Editing a minibinder against a Hoylesella DUF1573 protein

The surface covered by this binder was a patch of strands and loops on a DUF1573 domain-containing protein from Hoylesella, where exposed aromatic and greasy side chains lay among lysines and glutamates. The binder was a helical miniprotein of 90 residues.

Target sequence: MSCGRGQKPVANAQTTVKFYMTDHDFGTYAERESKTCSFVFRNEGSKPLVISRAEADCGCTTVAFPKRPIAPGKKDSLIITYDGNGFTPGAYRKWITVQTNGADTAIMLTIRGRYEPID

Starting binder sequence: SAYLSPEEREKERRDIAAYRRIAALMESGKTMDEVLNELPDDDVEVYTEFNSPNTEREQEEYIAKVDNPELRKAMLEFYRAYKKVLEREQ

Folding the sequences together gives this model.
């Protein structure tokens, strides 16, 4: 029953991540097409950076992220694709939650836009 | 342009220089990873601002709407170099 006796599996050592931008606006568009953007980040700490999870709040949004550790001082990107979510006219905003050993809490990225088809 | 503040004119000068530096690295045969990792943070920020449009048509329209012709030219030179990097990495 005592705490502290067992050892947790060694977690990745903490580092520091910088995202250059955390919000992407696709603007207003009329074309019936998917949208893609990237979020560049840098490992600003002294330990390898690992992205353990990167997920969007809907299946309409695909997140591609590096699976290998990112060395200290190195940059890489997440690639986000929004499929249009049925192409309903109007404004939208989608959230991507990113878990890393580079921040104390999950990092929130957003994409947004406005689909205004021309009838 | 007659209506730009001193700060806005300076940002345009910095952006022009940044697009030219990024294009030069891309033309030297570097991968996208190498380019991003050789750029100073301010230039990476310019790169990320360009990525707001995400299709070729949207990227071309974004460049075409830029009022400053020197900035528009630098952006177009960057865009052509950028597409070459993507093609090499396929």
């Amino acid at each position: 029953m005592s705490c502290g006796r067992g050892q947790k599996p060694v977690a990745n050592a903490q580092t520091t991540v910088k995202f250059y931008m955390t919000d992407h606006d696709f603007g207003t568009y009329a074309e019936r097409e998917s949208k893609t953007c990237s979020f560049v980040f840098r490992n600003e700490g002294s330990k390898p950076l690992v992205i353990s999870r990167a997920e969007a709040d809907c299946g309409c949004t695909t997140v591609a992220f590096p699976k290998r550790p990112i060395a200290p001082g190195k940059k890489d990107s997440l690639i986000i694709t929004y499929d249009g979510n049925g192409f309903t006219p109007g404004a939208y905003r989608k959230w991507i939650t990113v878990q890393t050993n580079g921040a104390d809490t999950a990092i929130m990225l957003t994409i947004r836009g406005r689909y205004e088809p021309i009838d | 342009s007659a209506y730009l503040s001193p700060e806005e004119r300076e940002k345009e000068r910095r952006d022009i220089a940044a697009y030219r530096r990024i294009a030069a690295l891309m033309e030297s045969g570097k991968t996208m990873d190498e380019v991003l990792n050789e750029l100073p943070d301010d230039d990476v920020e310019v790169y990320t601002e360009f990525n707001s449009p995400n299709t070729e048509r949207e990227q071309e329209e974004y460049i075409a709407k830029v009022d400053n012709p020197e900035l528009r030219k630098a952006m177009l030179e960057f865009y052509r170099a950028y597409k070459k990097v993507l093609e090499r990495e396929q």

All structures and outcomes here came from computing and comparing models, and none was measured. Each design was judged against the working design, meaning the best one up to that point.

1. Asn54Ser changed a binder loop residue that lay against the target's Phe26, Lys35 and Thr36 and hydrogen-bonded to the Thr36 backbone. The edit had a neutral influence on predicted binding and was not kept. Serine still touched Phe26 and Lys35 but lost Thr36, suggesting that the hydrogen bond contributed little.

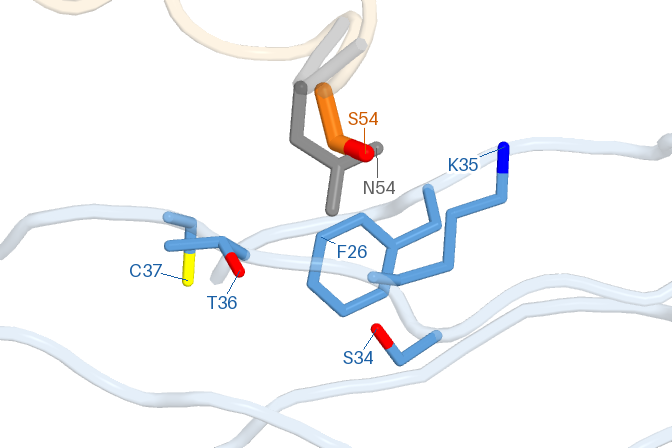
Asn54Ser, with the old side chain in gray, the new one in orange, and target residues including Phe26, Lys35 and Thr36 in blue. Throughout, dashed lines are the polar contacts of just the one model drawn; only those that persist from model to model count as bonds in the text.

2. Asn37Gln and Ser52Asn came together. In binder helix 2, Asn37 touched the target's Lys74 and Lys75 and hydrogen-bonded to the Lys75 backbone; in helix 3, the backbone of Ser52 bonded to target His24. Predicted binding went up sharply, and this became the working design. Gln37 kept the old contacts and added a bond from its own backbone to Lys75, while Asn52 settled against the target's His24 and Cys37 and bonded to the Ser38 backbone. Amides suit exposed strand backbone, a plausible reason for the gain, though this design could not divide the credit.

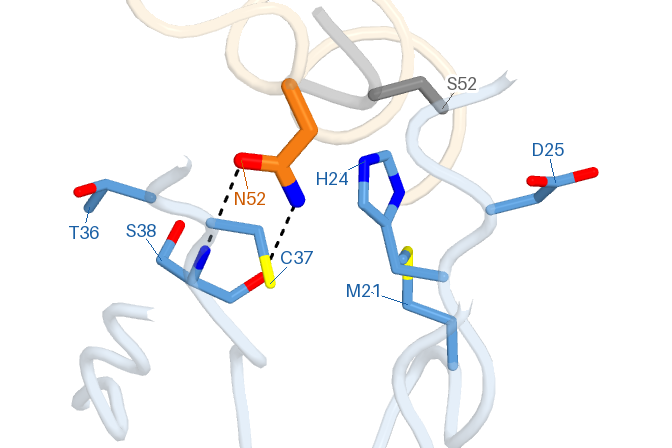
Ser52Asn, shown with target residues including His24, Cys37 and Ser38.

3. Asn54Thr altered the binder's loop asparagine, which now touched only target Thr36. Applied to the working design, it was binding-neutral in the model and was set aside. Threonine made the same contact, so the amide appeared dispensable.

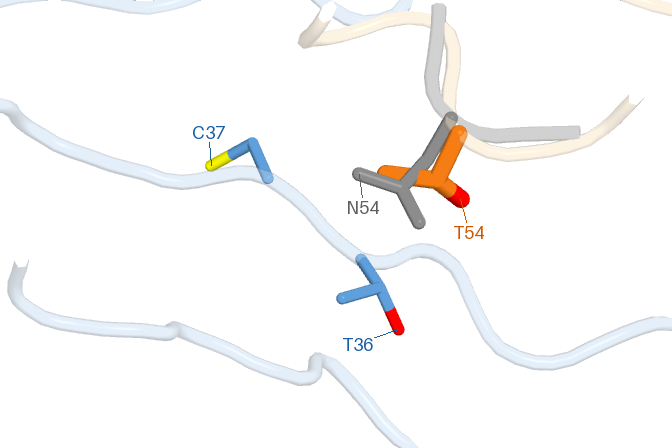
Asn54Thr beside the target's Thr36 and Cys37.

4. Asp41Ser removed a charge from binder helix 3. The aspartate formed salt bridges with the target's Lys18 and Arg42 and both touched and hydrogen-bonded to Tyr20, despite lying near Glu44. The edit disfavored predicted binding and was dropped. Serine merely rested against Tyr20, so the lost salt bridges and hydrogen bond probably outweighed any relief from repulsion by Glu44.

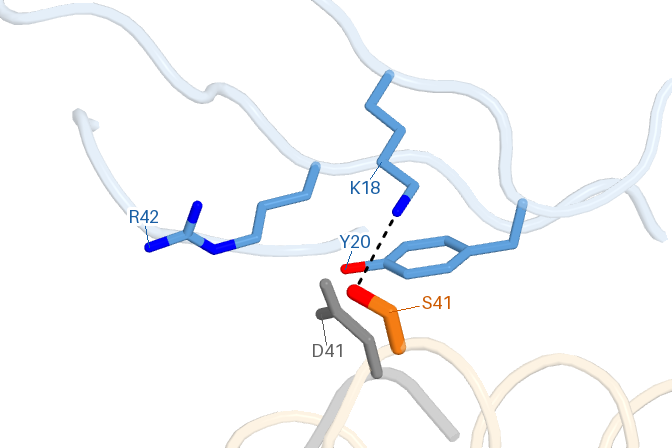
Asp41Ser with the target's Lys18, Tyr20 and Arg42.

5. Gln37Asp and Asn52Leu replaced the binder amides that met the target at Lys74 and Lys75, and at His24, Cys37 and Ser38, respectively. Computed binding went down steeply, and neither edit was kept. Asp37 retained the backbone bonds and gained a salt bridge to Lys74, but Leu52 only grazed target Thr36. Leucine's side chain cannot hydrogen-bond, which may have mattered, although either edit could have caused the fall.

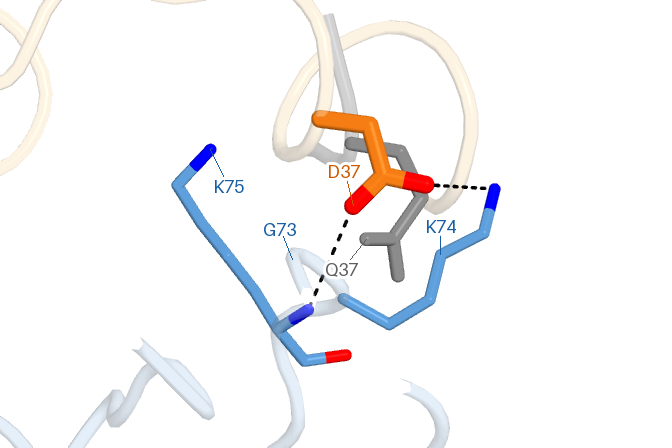
Gln37Asp next to the target's Gly73, Lys74 and Lys75.

6. Leu36Ala was paired with Asn52Asp. Leu36, in binder helix 2, leaned on the target's Val40 and Lys75 and bonded to Lys75 through its backbone, while Asn52 met His24, Cys37 and Ser38. Applied to the working design, the pair strongly disfavored predicted binding and was discarded. The model could not place this binder reliably, leaving no contacts to interpret. Lost nonpolar bulk and a lost hydrogen-bond donor were both possible causes.

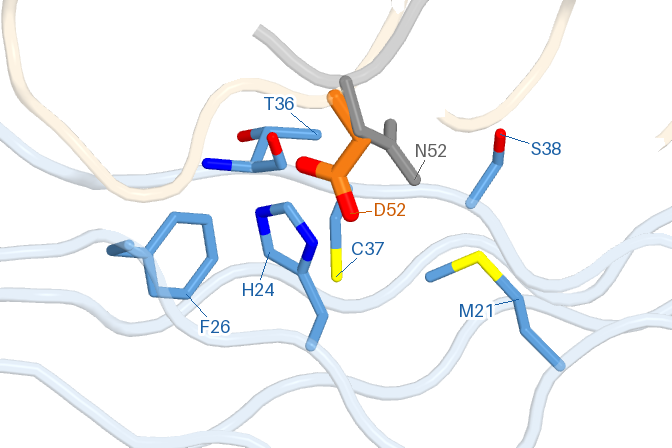
Asn52Asp laid onto the earlier design's pose, near the target's His24, Cys37 and Ser38.

7. Leu36Asp and Asn54Leu changed the binder residues touching the target's Val40 and Lys75, and its Thr36, respectively. These interface edits heavily disfavored modelled binding and were not kept. Again, no trustworthy bound arrangement emerged. A charge beside greasy Val40 may have been costly, but its effect could not be separated from that of the loop edit.

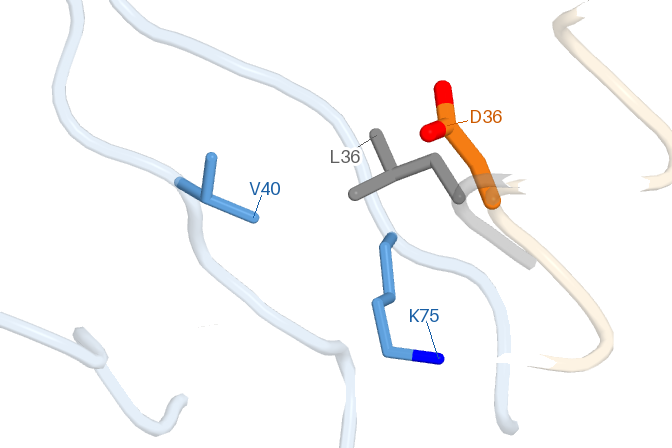
Leu36Asp overlaid on the earlier design's pose, with the target's Val40 and Lys75.

8. Glu45Ile replaced a glutamate in binder helix 3 that lay against target Tyr20. Predicted binding went up, and the edit joined the working design. Isoleucine touched the same tyrosine, and a nonpolar side chain probably suited the aromatic ring better than a charged one that prefers water.

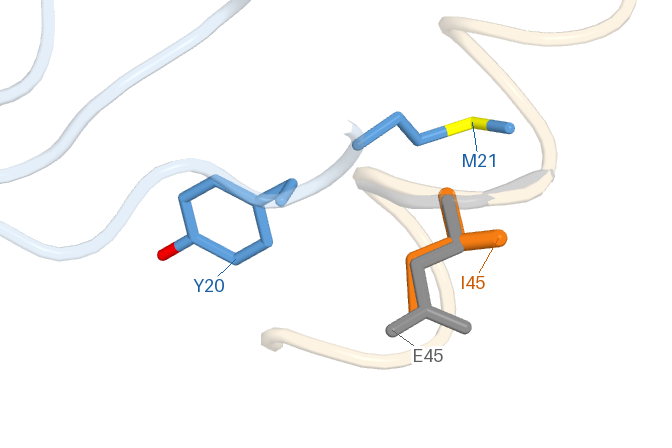
Glu45Ile beside the target's Tyr20 and Met21.

9. Gln37Asn restored the binder's original residue where glutamine touched the target's Lys74 and Lys75 and hydrogen-bonded with the latter. Applied to the working design, it disfavored computed binding, so glutamine stayed. Asparagine held on to Lys75 but lost Lys74. Glutamine's extra reach may have allowed a more comfortable fit along this strand.

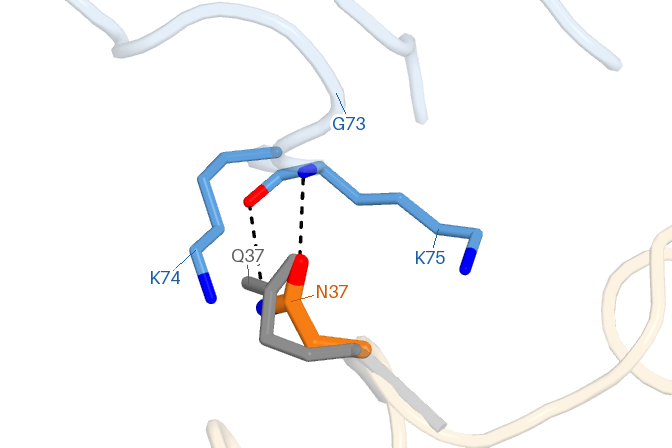
Gln37Asn with the target's Gly73, Lys74 and Lys75.

10. Pro53Leu changed a binder loop residue that had no consistent contact with the target. The edit favored predicted binding and was carried forward. Leucine made no lasting contact either, so direct interactions did not explain the gain. Removing proline may have let the loop adjust, since binder Asn54 now reached target Lys35, and binder Leu36 and Thr48 met target Val40.

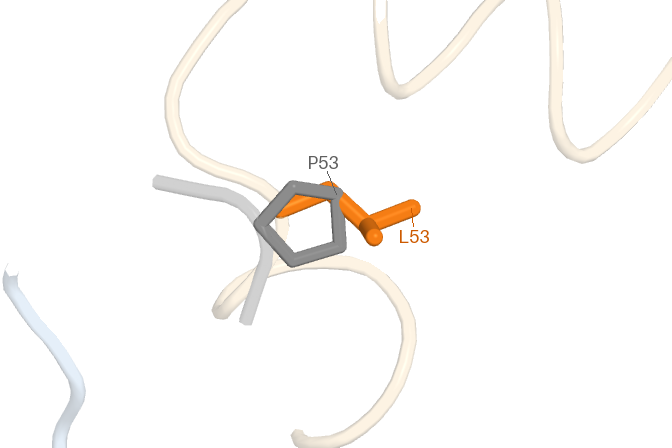
Pro53Leu, with no target residue near enough to be drawn.

11. Asn52Ser shortened the binder side chain that sat against the target's His24 and Cys37 and bonded to the Ser38 backbone. Modelled binding went down, and asparagine remained. Serine preserved the Cys37 contact and the hydrogen bond but lost His24, suggesting that it was too small to fill the site.

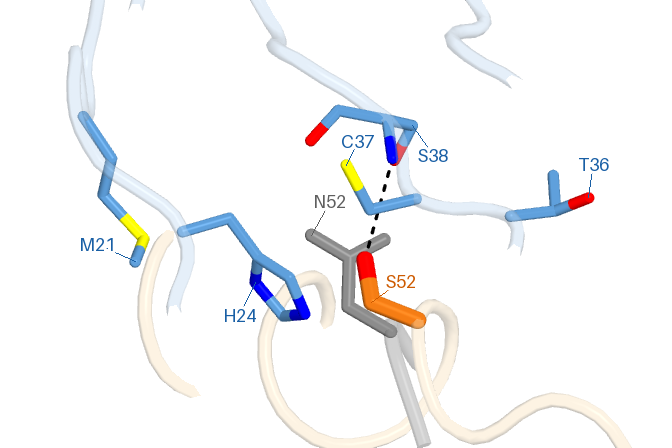
Asn52Ser among target residues including His24, Cys37 and Ser38.

12. Ile45Leu exchanged the binder isoleucine resting on target Tyr20 for its isomer. Applied to the working design, it was predicted to be binding-neutral and was not adopted. Leucine also lay against Tyr20, so nonpolar character seemed to matter more than branching.

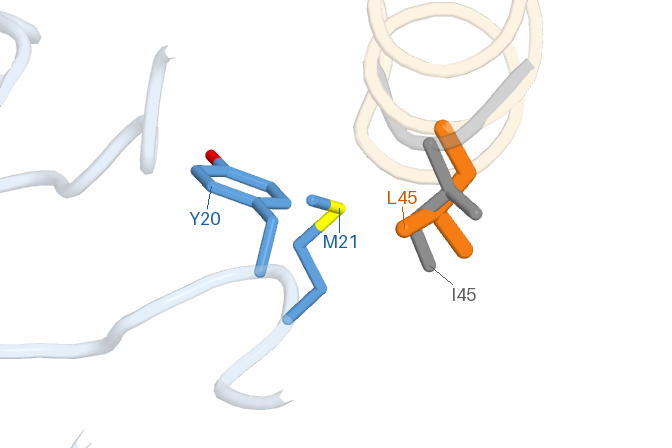
Ile45Leu near the target's Tyr20 and Met21.

13. Gln37Asp was combined with Asp41Trp. Binder Gln37 now engaged only target Lys75, while Asp41 paired with target Lys18 and hydrogen-bonded to Tyr20. Together the edits greatly disfavored predicted binding and were rejected. The model found no dependable placement for the binder. Trading a charge for a bulky ring could have been responsible, but so could the new acid at position 37.

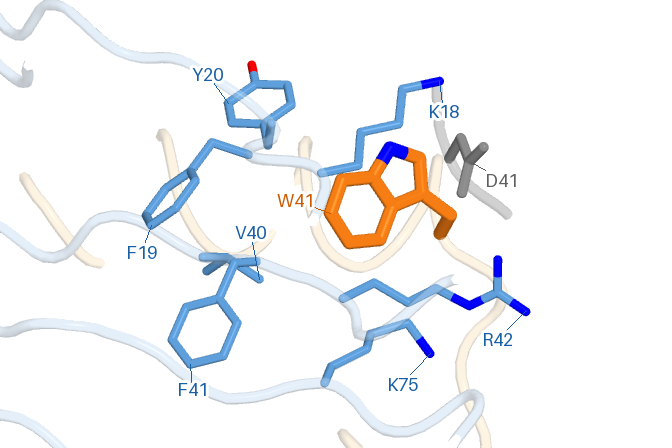
Asp41Trp with target residues including Lys18, Tyr20 and Arg42.

14. Asn52Trp put a large aromatic group where the binder's asparagine met the target's His24, Cys37 and Ser38. Computed binding went down, leaving the working design unchanged. Tryptophan kept those contacts, including the backbone bond, and also reached the target's Met21 and Phe39. The contacts alone did not explain the loss, though the ring may have crowded the site.

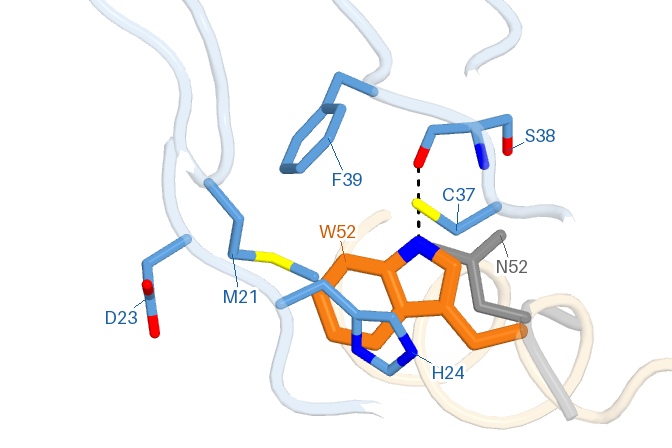
Asn52Trp with target residues including Met21, His24, Cys37 and Phe39.

15. Asp41Leu placed a nonpolar side chain of similar size where the binder's aspartate engaged the target's Lys18 and Tyr20. Applied to the working design, it strongly disfavored predicted binding and was dropped. Leucine touched Tyr20 but made neither the salt bridge nor the hydrogen bond. As with serine, contact alone seemed a poor substitute for the carboxylate.

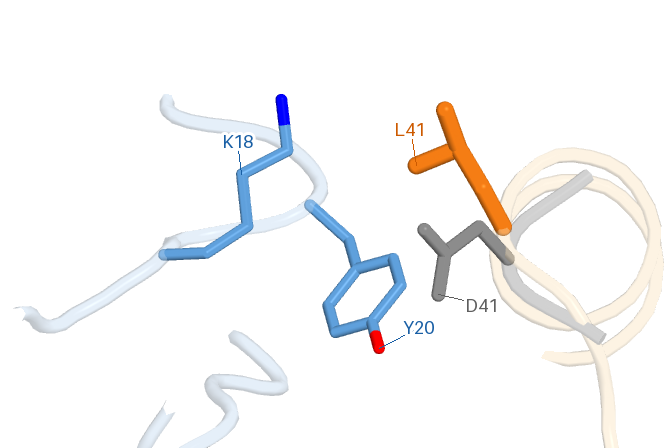
Asp41Leu beside the target's Lys18 and Tyr20.

16. Glu49Gln neutralized a residue in binder helix 3 that only brushed target Met21. The edit had a neutral influence on modelled binding and was not kept. Glutamine made fuller contact with Met21, while binder Thr48 lost target Val40. The charge here apparently mattered little.

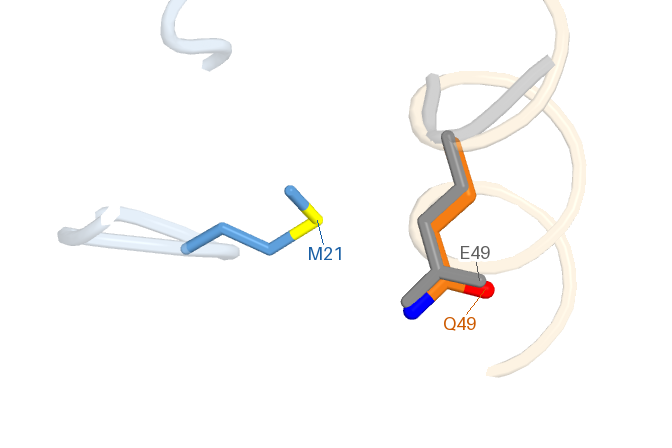
Glu49Gln next to the target's Met21.

The best design overall was design 10, which carried Asn37Gln, Glu45Ile, Ser52Asn and Pro53Leu. Its predicted binding ranked far above that of the start, and its interface was modelled with confidence.

Final binder sequence: SAYLSPEEREKERRDIAAYRRIAALMESGKTMDEVLQELPDDDVIVYTEFNNLNTEREQEEYIAKVDNPELRKAMLEFYRAYKKVLEREQ

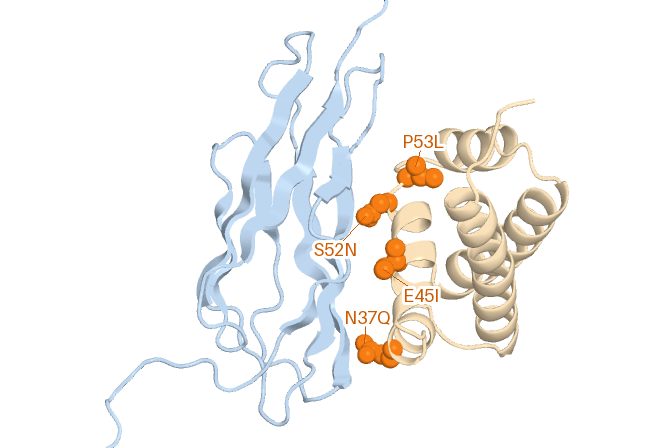
The whole final complex, with the target in pale blue, the binder in pale orange, and side chains that differ from the start as orange spheres.

Against this target, the predictions favored well-fitted polar groups at key binder positions: aspartate at 41 for the target's Lys18 and Tyr20, asparagine at 52 for His24, Cys37 and the Ser38 backbone, and glutamine at 37 for Lys75. They also favored isoleucine or leucine at 45, against target Tyr20, and leucine over proline at loop position 53. Binder Leu36, Val44 and Thr48 covered target Val40, though none was tested alone. Position 54 tolerated serine or threonine, and 49 tolerated glutamine.

The predictions argued against removing the acid at 41, shortening the amide at 37, or putting either a small serine or a bulky tryptophan at 52. Designs with alanine or aspartate at 36, aspartate at 37, or leucine or aspartate at 52 ranked far lower too, but those warnings rested on paired edits.